Swapping side chains in a minibinder against Darcynin 1

The target is Darcynin 1, from Actinomycetes: MRYGIVLTCTVTPRWLALSREERDAMRAAHLDPVFAAYADRVRARFFDAEAFNGRFSDFAVLETDDLGAYYFLVEALRDTPLVSEGHFVLGEVFLGVEDGFQAYQRALAEGAGSR

The starting design is a 91-residue minibinder: SKIAEALRDRFELQPLQVRLFLALADKNASEEEVKKAVKELKDAIKEAEPLSDEEISKGLEEVVDKAFGKNMPEAVYKEAMKRLKKALKEQ

A model of the two together, with the target as the first chain:
Amino acid sequence: MRYGIVLTCTVTPRWLALSREERDAMRAAHLDPVFAAYADRVRARFFDAEAFNGRFSDFAVLETDDLGAYYFLVEALRDTPLVSEGHFVLGEVFLGVEDGFQAYQRALAEGAGSR
Amino acid sequence: SKIAEALRDRFELQPLQVRLFLALADKNASEEEVKKAVKELKDAIKEAEPLSDEEISKGLEEVVDKAFGKNMPEAVYKEAMKRLKKALKEQ
Repeated sequence: MRYGIVLTCTVTPRWLALSREERDAMRAAHLDPVFAAYADRVRARFFDAEAFNGRFSDFAVLETDDLGAYYFLVEALRDTPLVSEGHFVLGEVFLGVEDGFQAYQRALAEGAGSR
Repeated sequence: SKIAEALRDRFELQPLQVRLFLALADKNASEEEVKKAVKELKDAIKEAEPLSDEEISKGLEEVVDKAFGKNMPEAVYKEAMKRLKKALKEQ
């Protein structure tokens, strides 16, 4: 079963006080390696959102068939200085099943013999 | 590879893989920190899979090469591979 996940987050004034070079270094050292470790299980796309709302500055769209991997990925993020030292605040999570209704209808059609 | 599959399939290995990746990417991490992360992951893989040291070392190089080559800036990738190869050699 394939899951779609939206994870929001907000950068803080501590992050905004960093130079561009410092921000790039922090991402490369603490953010990118975590996602790289899970790249074969969790596909991630990142979006700047600050201009479109006042509630969060960014969100990630994640796709996975392994919620356990997603969960460990988030735990690893929380342990990085990006989160633990207050540069990012993780926000809301929205979870869904890709084409879940259609998958259920296929299971009903097949399940006449396999329930 | 067998190492990539083990890292994907075994929950107990995943935090150790992340620790290795973080150490390799952190320019401030010492050679000893990288060496420790490599050793911990290799030992855990040995407990989980019937693989030789050579197979594990080669597989870890391939995993890091692929992941960093696709997902990290070139300078970070090159330094990470250099540090990994040194740590593996000193096991």

All structures and binding outcomes here are computational predictions, and none has been measured.

What happens when the starting binder takes the swaps Arg8Glu/Met72Ala?

Prediction: The modelled interaction gets much weaker, so the starting design stays. Binder Arg8, in helix 1, lies against target Arg41, while loop residue Met72 rests on target Asp32 and Pro33. Alanine probably cannot reach that patch, but the variant has no reliable bound structure, and either swap could be responsible.

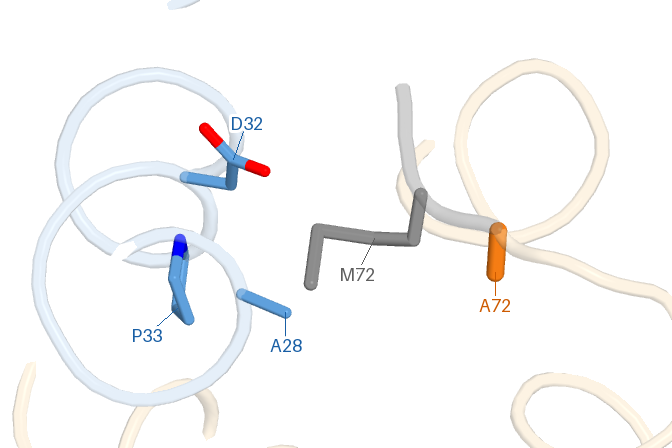
Met72Ala is overlaid on the earlier pose, with the old side chain gray, the new one orange and target Ala28, Asp32 and Pro33 blue. Throughout, dashed lines are the polar contacts of just the one model drawn; the text follows the consensus of the predictions, so the two can differ.

How does the binder respond to Val18Pro/Ala67Glu?

Prediction: This pair is predicted to be very damaging and is dropped. Val18 in binder helix 2 contacts target Tyr38, and Ala67 in helix 4 grazes target Ala36. The variant cannot be placed with confidence. Proline lacks a backbone hydrogen bond donor and may disrupt helix 2, though the new glutamate could also contribute.

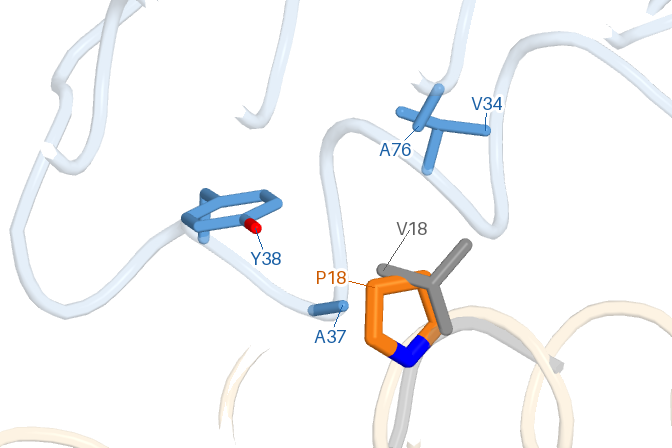
Val18Pro is overlaid on the earlier pose near target Val34, Ala37, Tyr38 and Ala76.

What does Leu22Gln/Ala67Ser do?

Prediction: The modelled interaction gets stronger, making this the best design so far. Binder Leu22, in helix 2, sits against target His30 and Pro33. Glutamine keeps the Pro33 contact and adds a hydrogen bond to the His30 backbone. Binder Ser67 turns a glancing contact with target Ala36 into a hydrogen bond to its backbone, and binder Asp26 now meets target Ala29. This helical stretch of the target seems to welcome neutral polar side chains, although neither swap is tested alone.

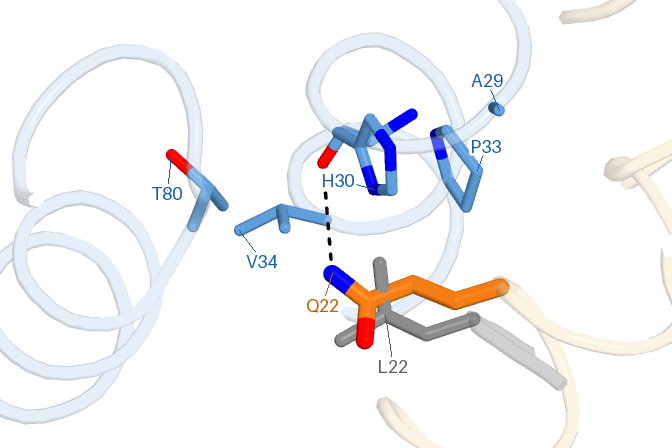
Leu22Gln is shown with target Ala29, His30, Pro33 and Val34.

With those swaps carried forward, what follows from Pro15Ala/Asp26Pro?

Prediction: A much weaker modelled interaction results, and neither swap is kept. Binder Pro15, in helix 2, only brushes target Phe72, while loop residue Asp26 contacts target Ala29. No dependable arrangement emerges afterward. Removing one proline and adding another may reshape the backbone around helix 2.

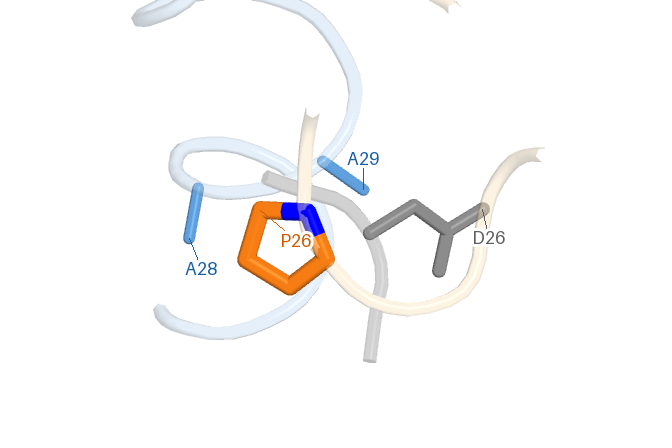
Asp26Pro appears beside target Ala28 and Ala29.

How does a design with Lys35Glu/Pro73Ser fare?

Prediction: The pair is predicted to be advantageous and joins the best design so far. One swap reverses a charge in binder helix 3, and the other puts a more flexible residue in the loop beside binder Met72. Neither position holds a consistent target contact before or after, so the contacts do not explain the gain.

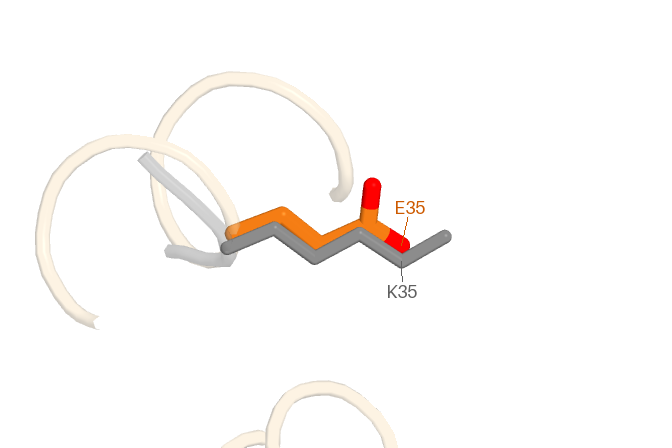
Lys35Glu is shown with no target residue near enough to draw.

What comes of Leu7Gln/Gln17Arg?

Prediction: The modelled interaction weakens sharply, and the pair is discarded. Binder position 7, in helix 1, loses its light touch on target Arg41. In helix 2, binder Arg17 keeps glutamine's contact with target Ala37, adding a hydrogen bond to that residue's backbone and a salt bridge to target Asp40. However, binder Gln14 loses its hydrogen bond to target Tyr38 and its contact with target Phe72, which may outweigh those additions.

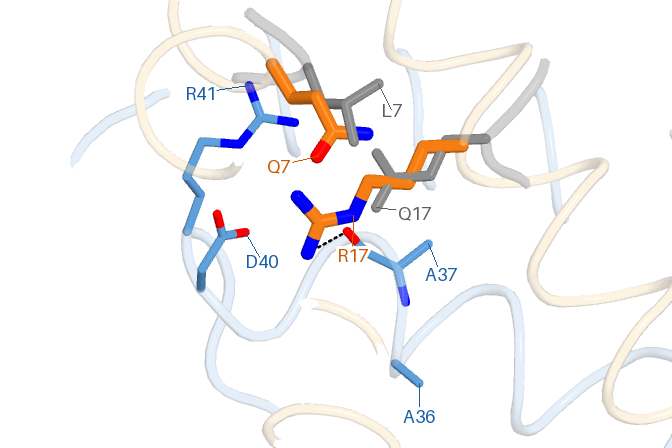
Gln17Arg and Leu7Gln are shown with target Ala36, Ala37, Asp40 and Arg41.

What is the effect of Arg10Tyr/Phe11Ala/Gly69Lys?

Prediction: The modelled interaction strengthens, and all three swaps carry forward. Binder position 11, in helix 2, contacts target Phe72 as either phenylalanine or alanine, so the large ring appears dispensable. Binder positions 10 and 69 have no lasting target contact in either form. Replacing glycine may steady helix 4, but the contacts leave the source of the gain unclear.

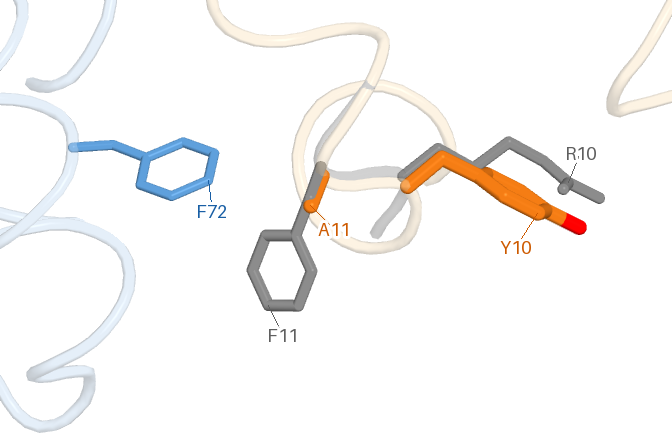
Phe11Ala and Arg10Tyr appear with target Phe72.

How does Gln14Glu/Ala25Thr compare with the best design so far?

Prediction: It is predicted to be severely damaging and is set aside. In helix 2, binder Gln14 hydrogen bonds to target Tyr38 and nestles against it and Phe72, while binder Ala25 skims target Ala28, Ala29 and Pro33. The variant's placement is uncertain. A charge beside the aromatic rings may be costly, or threonine may crowd its neighbors.

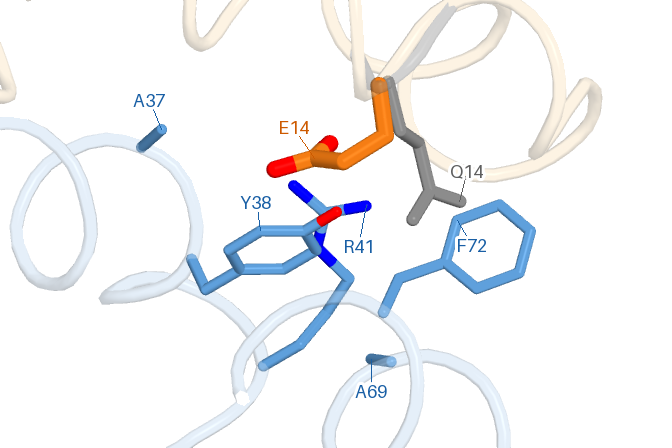
Gln14Glu is overlaid on the earlier pose near target Ala37, Tyr38, Arg41 and Phe72.

What if binder helix 2 takes Gln17Val/Gln22Val?

Prediction: The modelled interaction gets far weaker, so both glutamines stay. Binder Gln17 and Gln22 hydrogen bond to the backbones of target Ala37 and His30, respectively, which valine side chains cannot do. Val17 only grazes target Ala37, and Val22 keeps just the contact with target Pro33. Binder Val18 gains contact with target Tyr38, but binder Gln14 loses its bond there. The missing hydrogen bonds are a likely cause.

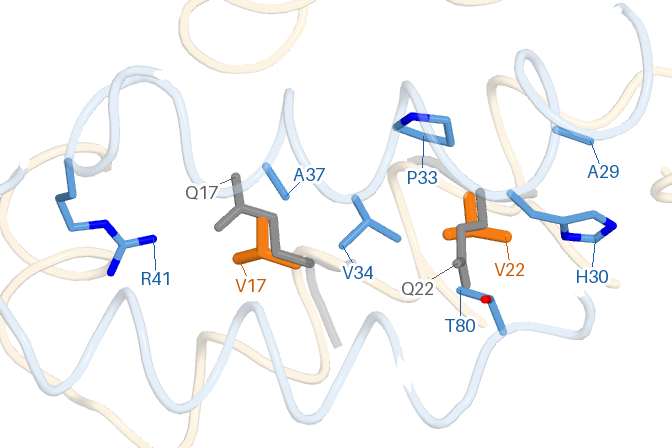
Gln22Val and Gln17Val are shown with target His30, Pro33, Ala37 and Arg41.

Where does Gln17Phe/Gln22Leu/Asn28Lys lead?

Prediction: These swaps are predicted to be highly damaging, and none is retained. No trustworthy complex is obtained, but neither phenylalanine nor leucine can supply the glutamines' hydrogen bonds to target Ala37 and His30. Binder Asn28, in a loop, has no regular target contact to lose. Since the starting design has a defined interface with Leu22, that swap alone may not explain the result.

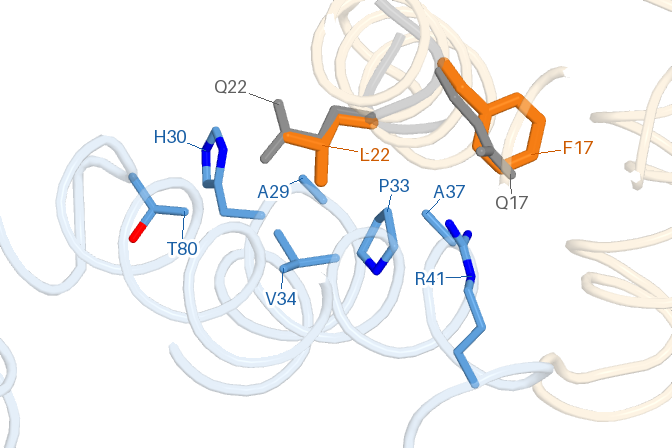
Gln22Leu and Gln17Phe are overlaid on the earlier pose near target His30, Pro33, Ala37 and Arg41.

What changes with Gln14Val/Ser67Tyr?

Prediction: The modelled interaction becomes much weaker, and the best design so far stands. Binder Val14 touches target Ala37 and Tyr38 but lacks glutamine's hydrogen bond. Binder Tyr67 bonds to target Asp40 in place of the Ala36 backbone. Elsewhere, binder Ala11 leaves target Phe72 and binder Asn71 leaves target Ala36, while binder Val18 meets target Val34 and binder Arg8 trades packing against target Arg41 for a backbone hydrogen bond. The bulky tyrosine may be shifting the binder.

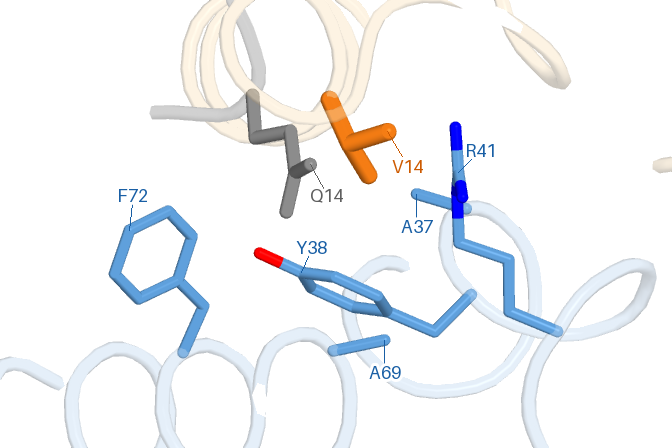
Gln14Val appears with target Ala37, Tyr38, Arg41 and Phe72.

How does the design fare with Leu7Phe/Ala11Glu/Asp26Ile?

Prediction: The combination is predicted to be damaging and is left behind. Binder position 7 keeps its backbone hydrogen bond to target Arg41, and position 11 still meets target Phe72, but Ile26 has a fainter contact with target Ala29 than aspartate does. That loosening, or a charge against the Phe72 ring, could account for the decline.

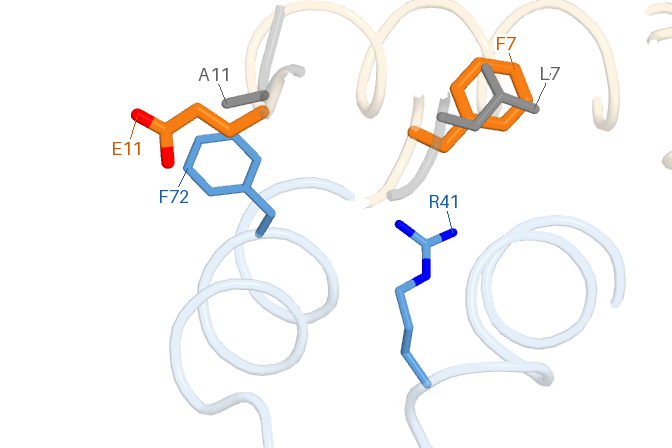
Leu7Phe and Ala11Glu are shown with target Arg41 and Phe72.

What results from Gln14Thr/Ser67Thr?

Prediction: The pair is predicted to be tolerated, with no clear gain, and is not adopted. Binder Thr14 lies against target Ala37, Tyr38 and Arg41, and hydrogen bonds to Arg41 instead of Tyr38. Binder Thr67 rests on target Ala36 without serine's bond. Binder Ala11 loses target Phe72, but binder Val18 gains target Val34 and Tyr38, and binder Arg8 gains target Asp40. The new contacts seem to offset the lost ones.

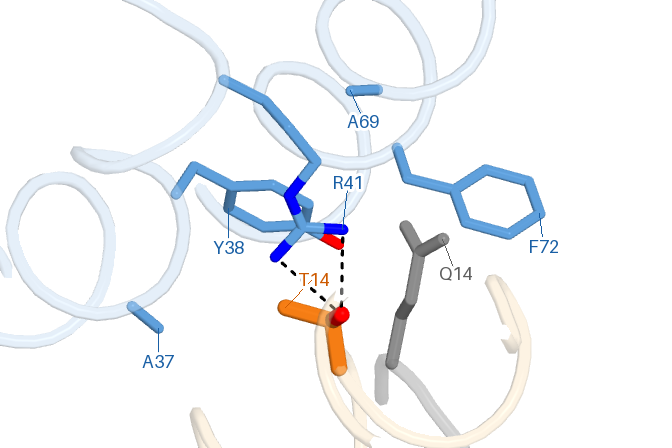
Gln14Thr is drawn with target Ala37, Tyr38, Arg41 and Phe72.

What does Leu7Arg/Asp26Glu bring?

Prediction: A far weaker modelled interaction follows, so both swaps are dropped. Binder Leu7 makes a backbone hydrogen bond to target Arg41, and binder Asp26 sits against target Ala29. The variant has no reliable placement. Repulsion between the new arginine and target Arg41 is plausible, though the longer glutamate may also fit poorly.

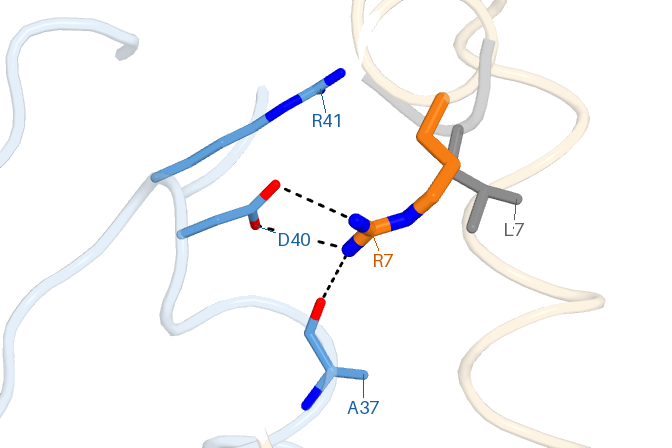
Leu7Arg appears near target Ala37, Asp40 and Arg41.

How does the binder take Phe21Gln/Asn71Val?

Prediction: The modelled interaction is essentially unchanged, and the best design so far remains. Binder Phe21, in helix 2, covers target Pro33, Ala36 and Ala37. Glutamine keeps the Ala37 contact and hydrogen bonds to the Pro33 backbone. In helix 4, binder Val71 retains asparagine's contact with target Ala36 and adds Asp32. Binder Ser67 exchanges its bond to target Ala36 for packing, and binder Met72 reaches target Ala28. These exchanges appear to balance.

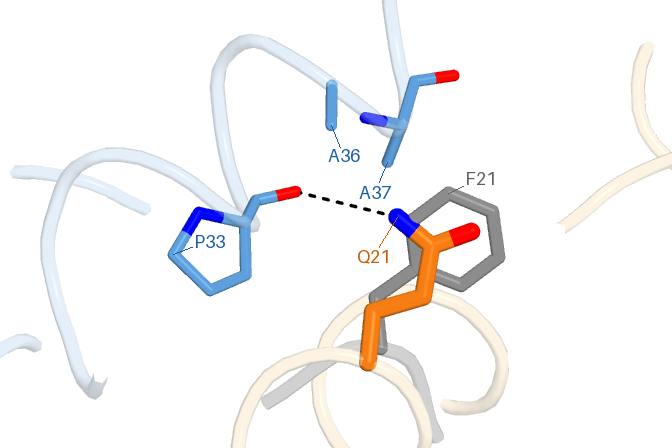
Phe21Gln is shown with target Pro33, Ala36 and Ala37.

What happens with Leu7Glu/Met72Asp?

Prediction: The swaps are predicted to be very damaging and are rejected. Binder Leu7 bonds through the backbone to target Arg41, and binder Met72 lies over target Asp32 and Pro33. The new complex is too uncertain to interpret, but aspartate would replace a long nonpolar side chain with a negative charge that Asp32 may repel.

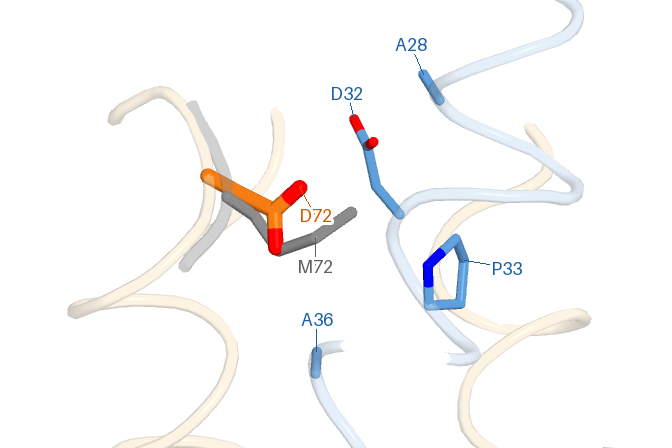
Met72Asp is overlaid on the earlier pose near target Ala28, Asp32, Pro33 and Ala36.

What is the outcome of Phe21Arg/Asn71Leu?

Prediction: The modelled interaction gets weaker, and neither swap is kept. Binder Arg21 still covers target Pro33, Ala36 and Ala37, and binder Leu71 still meets Ala36. Binder Ser67 and Phe68 now lean on Ala36 too, and binder Arg8 on target Asp40, but Ser67 loses its hydrogen bond. That loss is tolerated with Phe21Gln/Asn71Val, so a charge over this nonpolar patch may be the likelier problem.

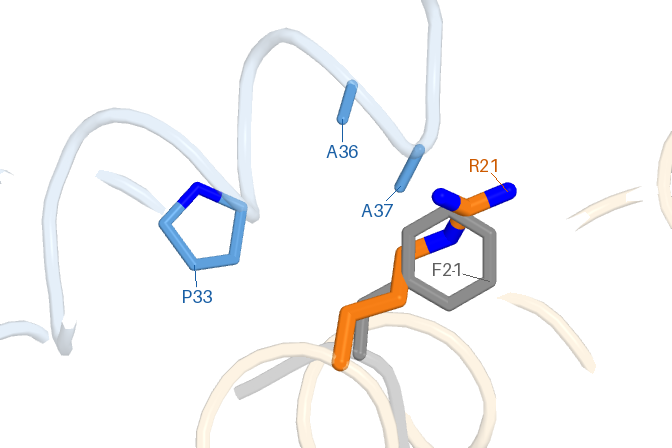
Phe21Arg appears with target Pro33, Ala36 and Ala37.

How does Asn71Ile/Met72Arg affect the design?

Prediction: It greatly weakens the modelled interaction and is discarded. Binder position 71 loses its hold on target Ala36, although binder Ser67 gains packing there. Binder Arg72 gives up methionine's contacts with target Asp32 and Pro33 and sits near target Arg27. Lost packing and repulsion between the positive charges probably both contribute.

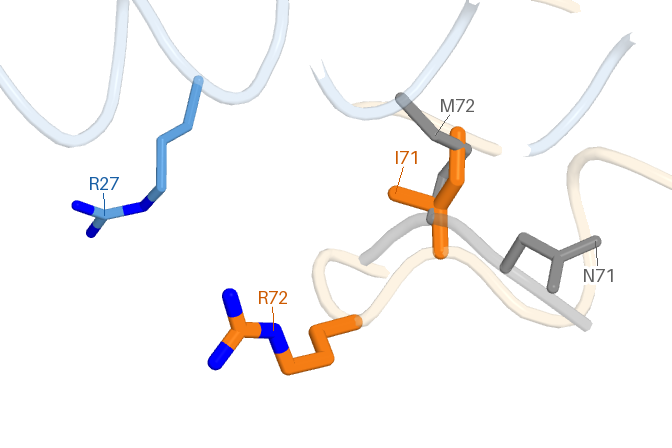
Met72Arg and Asn71Ile are shown with target Arg27, with the old binder overlaid on the new pose.

What follows from Gln17Glu/Asn71Tyr?

Prediction: This pair is predicted to be strongly damaging and is not carried forward. Binder Glu17 still touches target Ala37 and forms a salt bridge with target Arg41, but it cannot donate glutamine's hydrogen bond to the Ala37 backbone. Binder Tyr71 spreads from target Ala36 to Ala39, and binder Ser67 gains packing on Ala36. The lost bond or the tyrosine's bulk may outweigh these extra contacts.

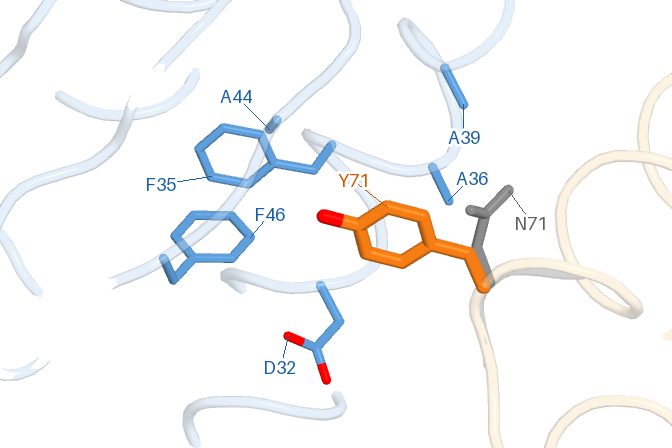
Asn71Tyr is drawn with target Asp32, Phe35, Ala36 and Ala39.

The best design overall carries Arg10Tyr/Phe11Ala/Leu22Gln/Lys35Glu/Ala67Ser/Gly69Lys/Pro73Ser. Its interface is confidently predicted, and its modelled interaction is far stronger than the starting design's.

Its sequence is: SKIAEALRDYAELQPLQVRLFQALADKNASEEEVEKAVKELKDAIKEAEPLSDEEISKGLEEVVDKSFKKNMSEAVYKEAMKRLKKALKEQ

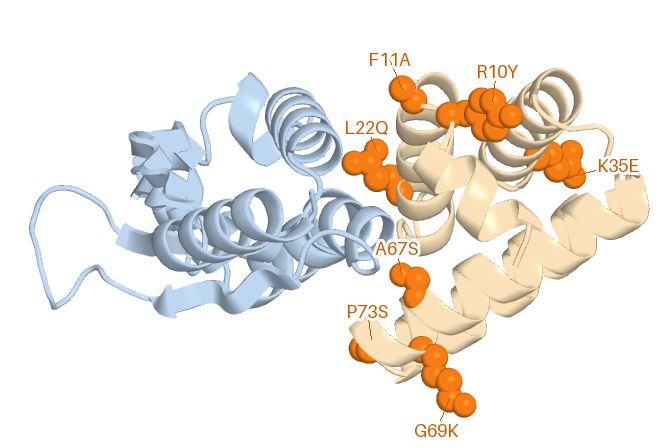
The whole final complex shows the target in pale blue and the binder in pale orange, with side chains that differ from the start as orange spheres.

What does this target want from a binder?

The predictions favor neutral polar side chains on binder helix 2: Gln22 and Gln17 bonding to the backbones of target His30 and Ala37, and Gln14 bonding to target Tyr38 beside Phe72. Serine at binder position 67 adds a bond to the target Ala36 backbone, though threonines at 14 and 67 together are tolerated. Around target Pro33 and Ala36, the predictions favor uncharged binder residues: phenylalanine or glutamine at 21, asparagine or valine at 71, and methionine at 72. At the edges, binder Leu7 and Arg8 meet target Arg41, a small Ala11 suffices against target Phe72, and binder Asp26 meets target Ala29.

The predictions disfavor designs with charges at binder positions 7, 11, 14, 17, 21 or 72, nonpolar replacements for the bonding glutamines, a bulky residue at 67, or new prolines in or beside helix 2. An added salt bridge does not guarantee a predicted gain. Because every swap is tested alongside others, each of these preferences remains an inference.